# Reshaping a nanobody against a dehydrogenase domain

The target is the NAD-binding domain of an NADP-dependent 3-hydroxyisobutyrate dehydrogenase from unclassified Candidatus Kentron.

Target sequence: MYKAIANEIIYTGSPFSAVAAKLLINLLWFINAASIGEALAIGVKSGIDLPTLRKVIINSCGNSWVAEHDISSIYNGHYDPSFTMKLCCKDLGLIQELSEGLNVPIEMGALAEQIFKRARDIYGEDSPELSIVKHIEEVTSIKLTLDTNA

Starting nanobody, numbered sequentially along the chain: QVQLQESGGGLVQTGGSLRLSCKASGRTSDIDAEAWSRQAPGKQREFVASIFWANGSTYYSGSVKGRFTVSRDNAKETVYLQMNDLKPEDSAVYYCAAYDGSGYHPPRYYYAYWGRGTQVTVSS

A model of the two together, with the target as the first chain:
């Protein structure tokens, strides 16, 4: 799925370039989502409350489209059901194929793929795309969910 | 370095019950979660249920929720799948898998270990 984070459409020059651009946007989304989950867990274990933690991230160089738009989905317990683990893993597989075909080694993307595959296998193929953050909550015994801070 | 052995499969009538076991052996100290999946002939493998080792949290696919229960015995390093009110569409090879957690040591790669599967057949 193409996740638009800009309020404009950018023409990339060819159909292959457009497909590649879409995959690159999603690659960054997957990596940012995984890293934000880790950062939130560290922040909570360091004694930072969830509302303050989000404010610090989005008002700093640690900001991203994922931080601004998807942290709230974690906090309200929805984990962004608009996109499934099955589709995340499909896109990560396509990114791996693209990188191999272009001889561009990826390391962060390969780790992200394993993180998403694990969540798919533990929570199911139809689980929300941010279920990777559920895994972090489970293994660290923390809660990143608020009833009133969505 | 983790080996998984499923057992408890067999033939059962519609409405019946079975209990599957998944015994883990080897270097199990880093396992965070175990999951059951199943595969019927000509179909893709699908998620059934999972359980977290430390806190006991469980998750179920919609097709089995309310009928299946996953549990574990830490002393025996065994995860169980209690299957009640079985239906013909539950017929499949059932696989257990164990998932190594992200440890404290970066960089770290996720690993999954799979059993060989056990056949469940539900007759009308």
């Amino acid at each position: 799925m193409y996740k638009a984070i800009a309020n404009e459409i950018i023409y990339t020059g060819s159909p292959f370039s457009a497909v590649a651009a879409k995959l690159l946007i999603n690659l960054l989304w997957f990596i940012n989502a995984a890293s934000i989950g880790e950062a939130l867990a560290i922040g909570v274990k360091s004694g930072i409350d969830l509302p303050t933690l989000r404010k610090v991230i989005i008002n700093s160089c640690g900001n991203s489209w994922v931080a601004e738009h998807d942290i709230s989905s974690i906090y309200n317990g929805h984990y962004d059901p608009s996109f499934t683990m099955k589709l995340c893993c499909k896109d990560l597989g396509l990114i791996q194929e693209l990188s191999e075909g272009l001889n561009v080694p990826i390391e962060m993307g390969a780790l992200a793929e394993q993180i998403f595959k694990r969540a798919r296998d533990i929570y199911g193929e139809d689980s929300p795309e941010l279920s990777i953050v559920k895994h972090i909550e489970e293994v660290t015994s923390i809660k990143l969910t608020l009833d009133t801070n969505a | 370095q983790v080996q998984l052995q499923e057992s408890g499969g067999g033939l059962v009538q519609t409405g019946g019950s079975l209990r599957l076991s998944c015994k883990a052996s080897g270097r199990t100290s880093d396992i965070d979660a175990e999951a059951w999946s199943r595969q019927a002939p000509g179909k893709q493998r699908e998620f059934v249920a999972s359980i977290f080792w430390a806190n006991g949290s469980t998750y179920y696919s919609g097709s089995v929720k309310g009928r299946f229960t996953v549990s574990r015995d830490n002393a025996k390093e065994t995860v169980y799948l209690q299957m009640n009110d079985l239906k013909p569409e539950d017929s499949a090879v059932y696989y257990c898998a164990a998932y190594d957690g992200s440890g404290y040591h970066p960089p770290r790669y996720y690993y999954a270990y799979w059993g060989r599967g056990t056949q469940v057949t539900v007759s009308s």

All structures and binding effects described here are computed predictions, not measurements.

## 1. Positions 59, 99, 101 and 102

What happens when the nanobody carries phenylalanine in place of Tyr59, leucine in place of Tyr99, aspartate in place of Gly101 and histidine in place of Ser102? The predicted effect is negative, and the variant cannot be placed reliably on the target. Originally, Tyr59 in CDR2 hydrogen-bonds to target Glu138, and Tyr99 in CDR3 to target Asp121. Neither new side chain can make those bonds, but the replacements cannot be judged separately. The starting design remains the incumbent, the best so far.

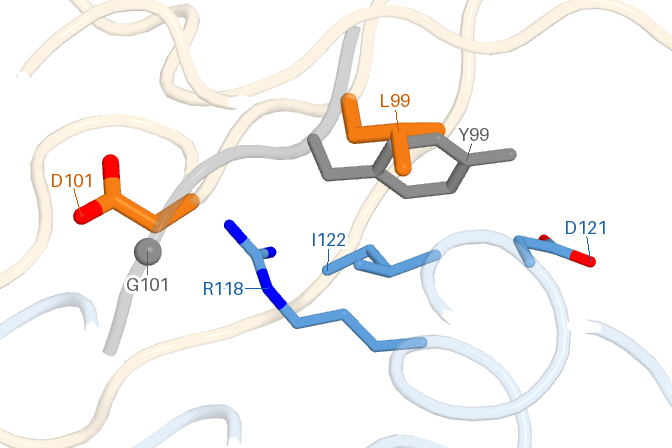
Leucine at 99 and aspartate at 101 near target Arg118, Asp121 and Ile122, with old side chains gray, new ones orange and target residues blue. Each close-up shows one of several predicted models, with close polar atoms joined by dashes; some don't hold up in repeat predictions, and the text doesn't count them.

## 2. Positions 59 and 101

How about phenylalanine in place of Tyr59 with glutamine in place of Gly101? The pair is predicted to be deleterious, again leaving the binding mode uncertain. Phenylalanine keeps the ring that lies against target Tyr123 but lacks the hydroxyl for Glu138. Glutamine adds bulk where glycine only grazes target Arg118. Either could be responsible.

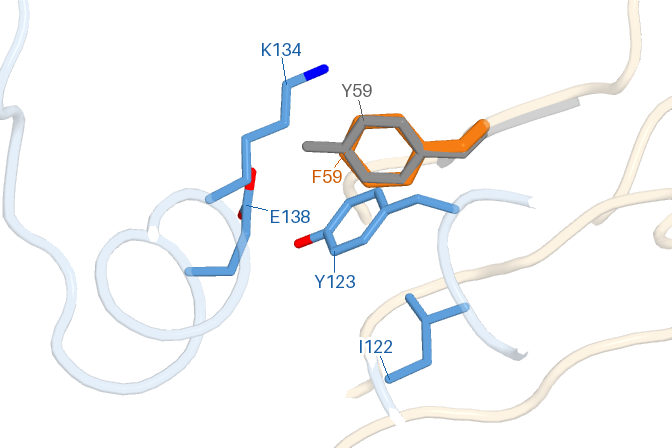
Phenylalanine at 59 near target Tyr123, Lys134 and Glu138.

## 3. Positions 33, 52, 108 and 109

What do we get from threonine in place of Ala33, isoleucine in place of Phe52, methionine in place of Arg108 and phenylalanine in place of Tyr109? The modelled interface deteriorates, and no dependable arrangement emerges. Ala33 in CDR1 and Phe52 in CDR2 both rest on target Ile122, while the two CDR3 residues have little or no contact. Reshaping the cover over that hydrophobic side chain is a possible cause.

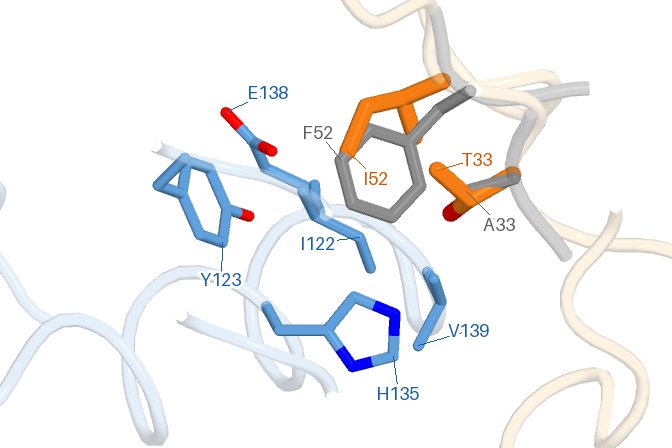
Isoleucine at 52 and threonine at 33 near target Ile122, Tyr123, His135 and Glu138.

## 4. Positions 59 and 102

What follows from tryptophan in place of Tyr59 and aspartate in place of Ser102? The variant is predicted to bind more weakly, with its position unresolved. Ser102 has no lasting contact, so suspicion falls on position 59, where an indole may not reproduce tyrosine's bond to target Glu138. Still, Tyr59 is never replaced alone.

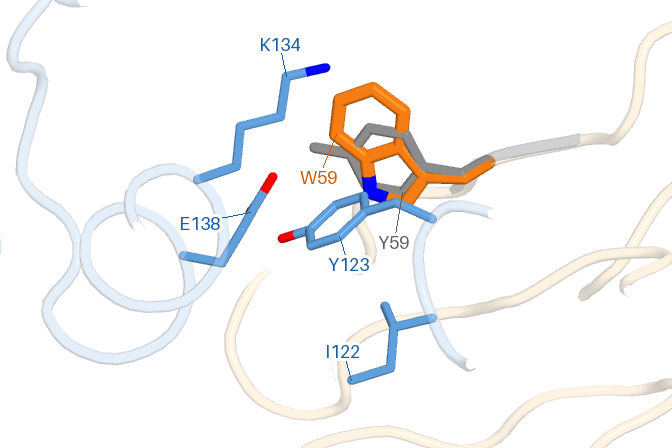
Tryptophan at 59, overlaid on the earlier pose, near target Tyr123, Lys134 and Glu138.

## 5. Positions 33, 55, 100 and 102

How does the nanobody respond to aspartate in place of Ala33, glycine in place of Asn55, arginine in place of Asp100 and aspartate in place of Ser102? The set is predicted to destabilize the complex and yields no trustworthy pose. Several explanations compete. Aspartate brings charge beside the target's hydrophobic Ile122, glycine removes the side chain that bonds to target Glu138, and arginine could repel target Arg118.

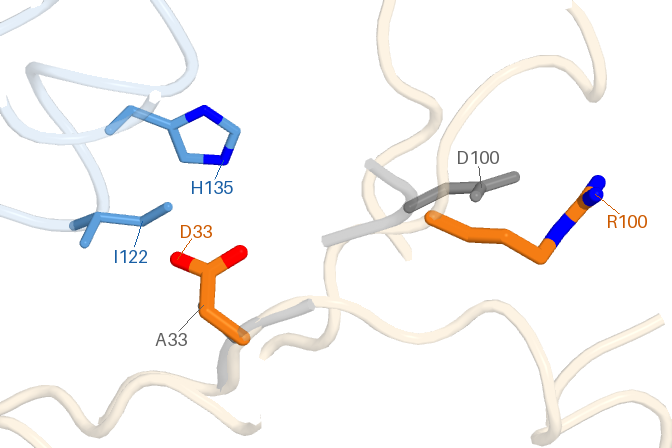
Aspartate at 33 and arginine at 100, overlaid on the earlier pose, with target Ile122 and His135.

## 6. Position 99

What does phenylalanine in place of Tyr99 do by itself? The predicted effect is strongly positive. The ring still packs against target Arg118, Asp121 and Ile122, although the hydrogen bond to Asp121 is gone. The nanobody's framework Trp114 now also rests on Asp121. Plausibly, the hydroxyl costs more to bury than its bond returns, and the plain ring lets its neighbours settle closer. This variant becomes the incumbent.

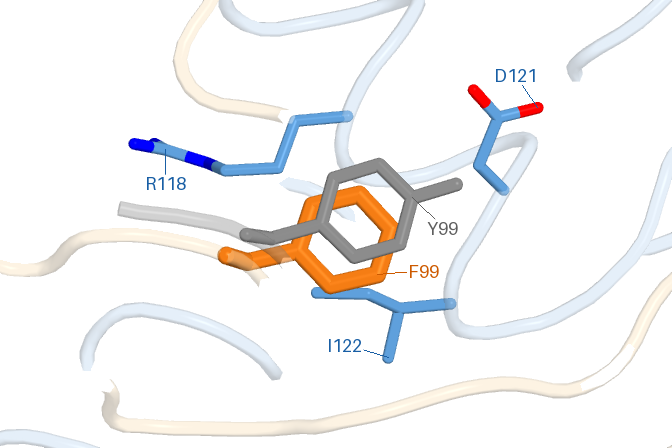
Phenylalanine at 99 beside target Arg118, Asp121 and Ile122.

## 7. Positions 32, 52, 104 and 108

What comes of threonine in place of Asp32, isoleucine in place of Phe52, serine in place of Tyr104 and phenylalanine in place of Arg108? The combination is predicted to be strongly deleterious, and the model finds no convincing fit. In the incumbent, Asp32 touches target Val139, and Phe52 spans target Ile122, Tyr123, His135 and Glu138. The CDR3 pair contributes little directly. Losing the broad ring may matter, but so may a change in loop shape.

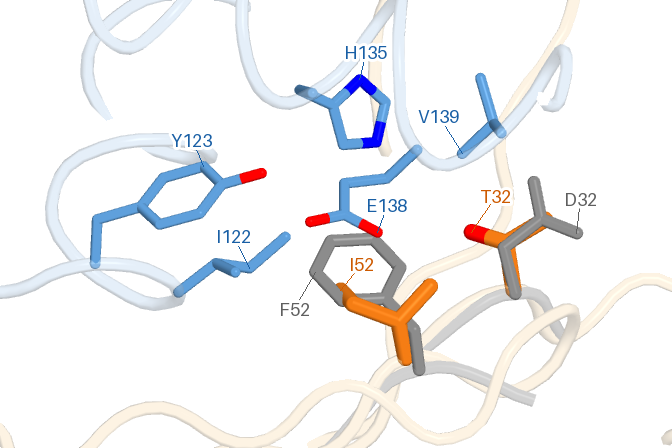
Isoleucine at 52 and threonine at 32, overlaid on the earlier pose, near target Ile122, His135, Glu138 and Val139.

## 8. Position 35

What is the effect of proline in place of Ala35, at the end of CDR1? It is predicted to be deleterious. Yet proline packs against target Asp121, which alanine only brushes, and the nanobody's Ala33 gains contact with target Ile122. The contacts do not explain the result. Proline's constrained backbone and missing amide hydrogen may disturb the local fold.

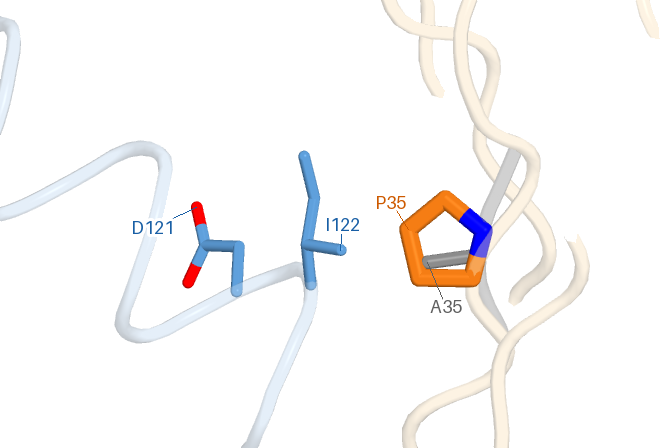
Proline at 35 beside target Asp121 and Ile122.

## 9. Position 111

And glutamine in place of Tyr111, in CDR3? This variant is predicted to bind more weakly. Tyrosine lies against target Arg118, whereas glutamine finds no stable partner. Elsewhere, the nanobody's Phe99 loses target Arg118, its Trp114 loses target Asp121, and its Glu46 approaches the target's like-charged Glu125. Ala33 does gain target Ile122, but the tyrosine appears to brace the surrounding interface.

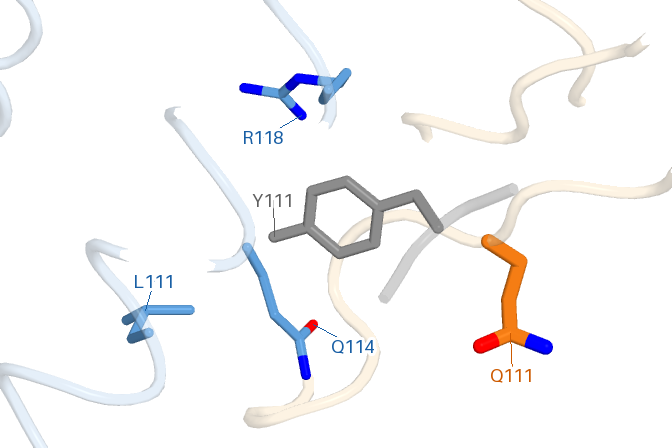
Glutamine at 111 near target Leu111, Gln114 and Arg118.

## 10. Positions 52, 55, 109 and 110

Where do we land with isoleucine in place of Phe52, threonine in place of Asn55, proline in place of Tyr109 and tryptophan in place of Tyr110? The set is predicted to be roughly neutral. Isoleucine keeps only target Glu138, and threonine barely reaches the glutamate to which asparagine bonds. Tryptophan gives up tyrosine's hydrogen bonds to the target's Lys117 backbone and Asp121, while position 109 stays marginal. New bonds from the nanobody's Tyr111 to target Gln114 and Arg120 may compensate. The incumbent stays.

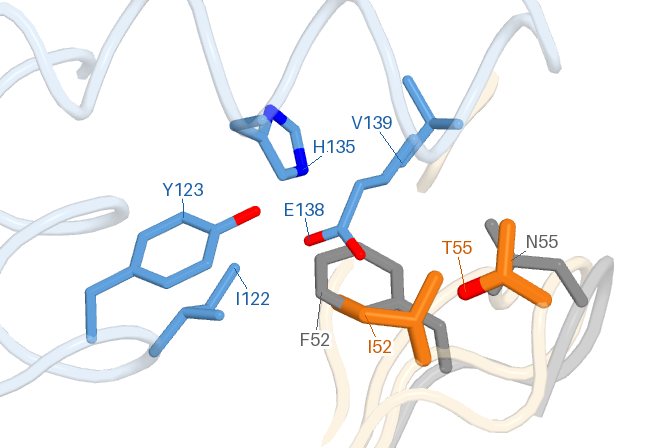
Isoleucine at 52 and threonine at 55 near target Ile122, Tyr123, His135 and Glu138.

## 11. Positions 32, 55, 105 and 108

What results from threonine in place of Asp32, threonine in place of Asn55, aspartate in place of His105 and tyrosine in place of Arg108? The modelled interface improves. Thr32 keeps the contact with target Val139, Thr55 keeps the hydrogen bond to target Glu138, and neither new CDR3 residue steadily touches the target. An uncharged side chain may suit the valine better, but the contacts leave the gain unexplained and no replacement earns individual credit. All four enter the incumbent.

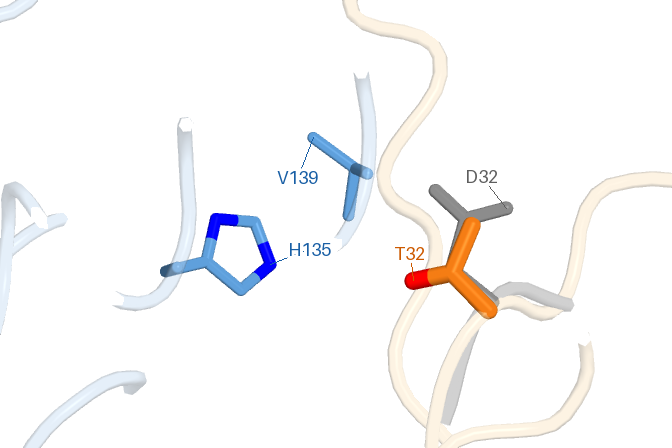
Threonine at 32 near target His135 and Val139.

## 12. Positions 109 and 110

What about asparagine in place of Tyr109 and glutamine in place of Tyr110? Together they are predicted to stabilize the complex. Both new side chains only skim target Gln114, and the packing of Tyr110 on target Arg118 is lost. However, the nanobody's Tyr111 now packs against target Asp121. Smaller polar neighbours may give that ring room to seat itself. The pair is carried forward.

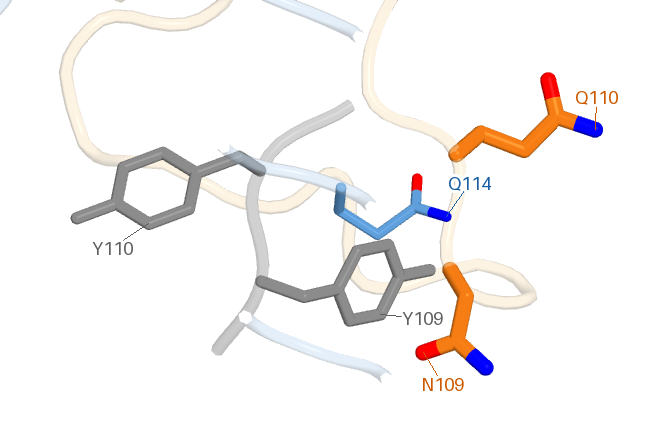
Asparagine at 109 and glutamine at 110 near target Gln114, with the earlier nanobody overlaid on the new pose.

## 13. Positions 109 and 112

How does the new incumbent respond to proline in place of Asn109 and aspartate in place of Ala112? The predicted effect is strongly negative. Proline loses the light touch on target Gln114, and aspartate puts negative charge near target Asp121. Between them, the nanobody's Tyr111 loses its backbone bond to target Gln114 and its packing on Gln114 and Lys117. Repulsion is the likelier cause, since proline at 109 also appears in the neutral tenth variant, though among different neighbours.

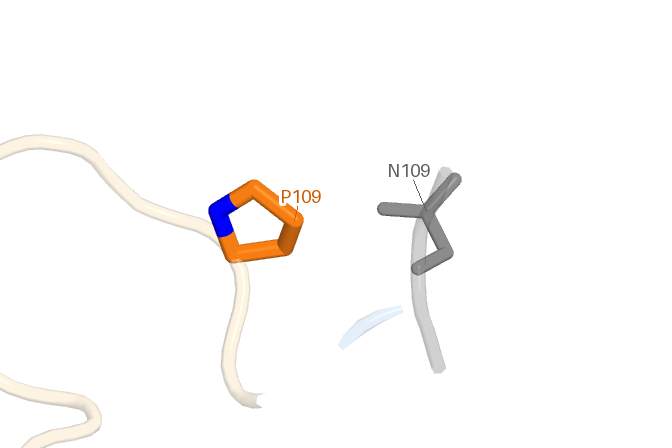
Proline at 109, with the earlier nanobody overlaid on the new pose and no target residue near enough to draw.

## 14. Positions 52 and 54

What changes with isoleucine in place of Phe52 and threonine in place of Ala54? The predicted effect is about neutral. Isoleucine loses target Ile122, Tyr123 and His135, retaining Glu138. Unlike alanine, Thr54 hydrogen-bonds to the backbone of that glutamate. The nanobody's Thr55 and Tyr59 also pack on it, and Ala33 meets target Ile122. These gains seem to offset the lost ring, and the incumbent is retained.

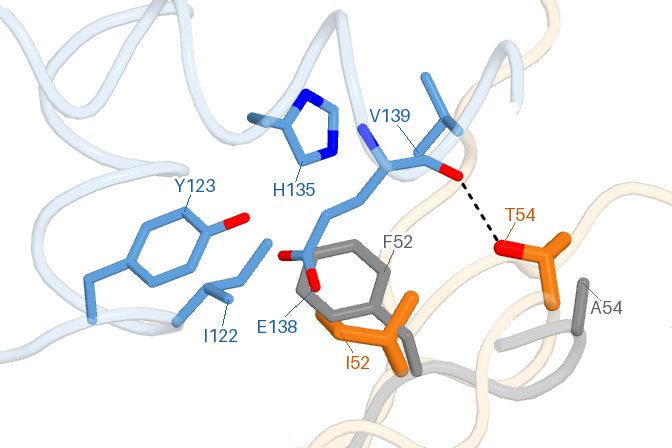
Isoleucine at 52 and threonine at 54 near target Ile122, His135, Glu138 and Val139.

## 15. Positions 50, 101, 103 and 111

What should we expect from asparagine in place of Ser50, serine in place of Gly101, leucine in place of Gly103 and phenylalanine in place of Tyr111? The modelled interface deteriorates sharply, leaving no credible pose. Ser50 in CDR2 bonds to the backbone of target Ile122, where a larger residue may not fit. Phenylalanine cannot make tyrosine's hydrogen bonds to target Arg120 and Asp121. Replacing the lightly contacting glycines could also strain CDR3, so the blame cannot be assigned.

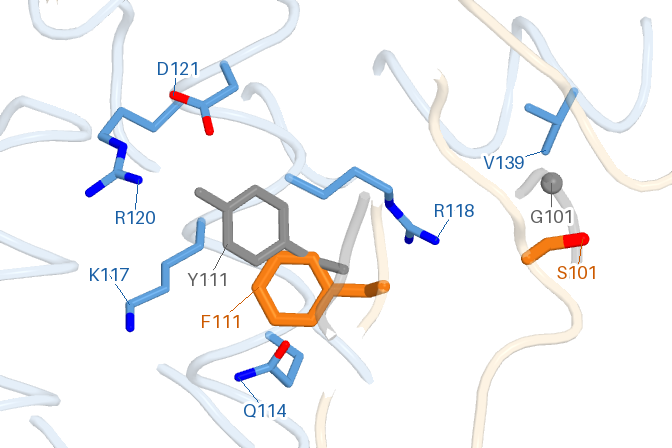
Phenylalanine at 111 and serine at 101, overlaid on the earlier pose, with target Arg118, Arg120, Asp121 and Val139.

## 16. Positions 103, 104, 110 and 111

What happens with serine in place of Gly103, lysine in place of Tyr104, tyrosine in place of Gln110 and arginine in place of Tyr111? The variant is predicted to bind more weakly. Ser103 makes no steady contact, Lys104 loses target Leu111, and Arg111 keeps none of tyrosine's contacts along the target helix from Gln114 to Asp121. Tyr110 regains target Arg118 and Ala33 touches target Ile122, apparently without making up the loss. Added positive charge may suit this basic stretch poorly.

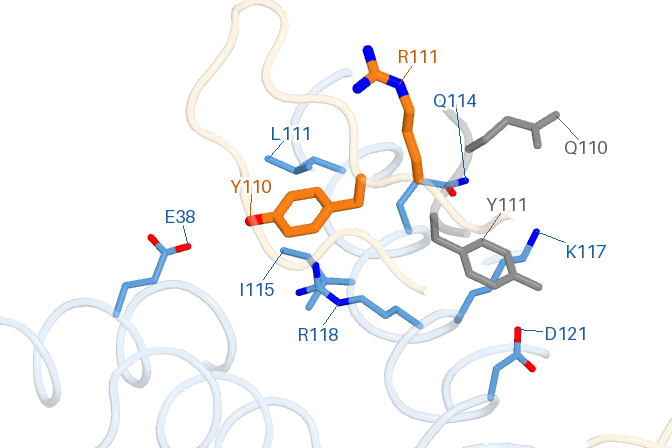
Arginine at 111 and tyrosine at 110 near target Gln114, Lys117, Arg118 and Asp121.

## The resulting design and what the target favors

The twelfth variant is the best overall. It has a confidently modelled interface and is predicted to bind far more tightly than the start. It carries Thr32, Thr55, Phe99, Asp105, Tyr108, Asn109 and Gln110.

Final sequence: QVQLQESGGGLVQTGGSLRLSCKASGRTSDITAEAWSRQAPGKQREFVASIFWATGSTYYSGSVKGRFTVSRDNAKETVYLQMNDLKPEDSAVYYCAAFDGSGYDPPYNQYAYWGRGTQVTVSS

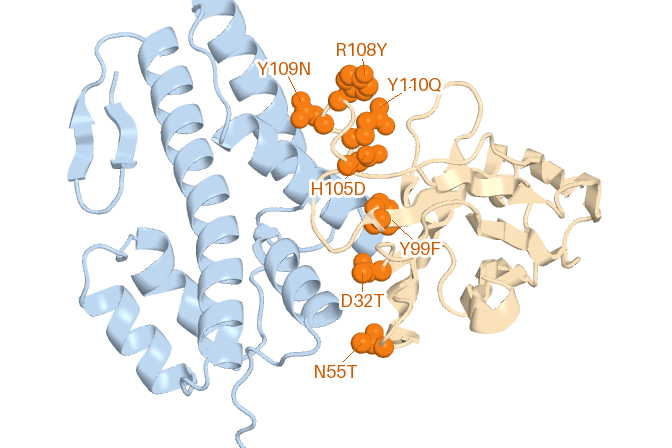
The final complex, with the target pale blue, the nanobody pale orange and side chains that differ from the start shown as orange spheres.

The predictions favor aromatic residues at two CDR3 positions, with different needs. At 99, against target Arg118, Asp121 and Ile122, phenylalanine does much better than tyrosine. At 111 they favor tyrosine, which lies along the helix and bonds to target Gln114, Arg120 and Asp121. Smaller polar residues at 109 and 110 suit it as neighbours, while Tyr104 covers target Leu111.

Around target Ile122 and Tyr123, the favored design packs the nanobody's Phe47 and Phe52, with a small Ser50 bonding to the target backbone. Isoleucine at 52 is tolerated in some combinations but brings no predicted gain. Target Glu138 is served by hydrogen-bond donors, the nanobody's Thr55, Ser57 and Tyr59, and target Val139 by Thr32. Framework Arg45 forms a salt bridge with target Asp121, though it also lies near the like-charged Arg120.

The predictions argue against proline at 35 and glutamine at 111. Less certainly, because the evidence comes from combined replacements, they discourage other replacements of Tyr111 or Tyr59, added bulk at 33, 50 or the CDR3 glycines, and negative charge at 112 beside target Asp121.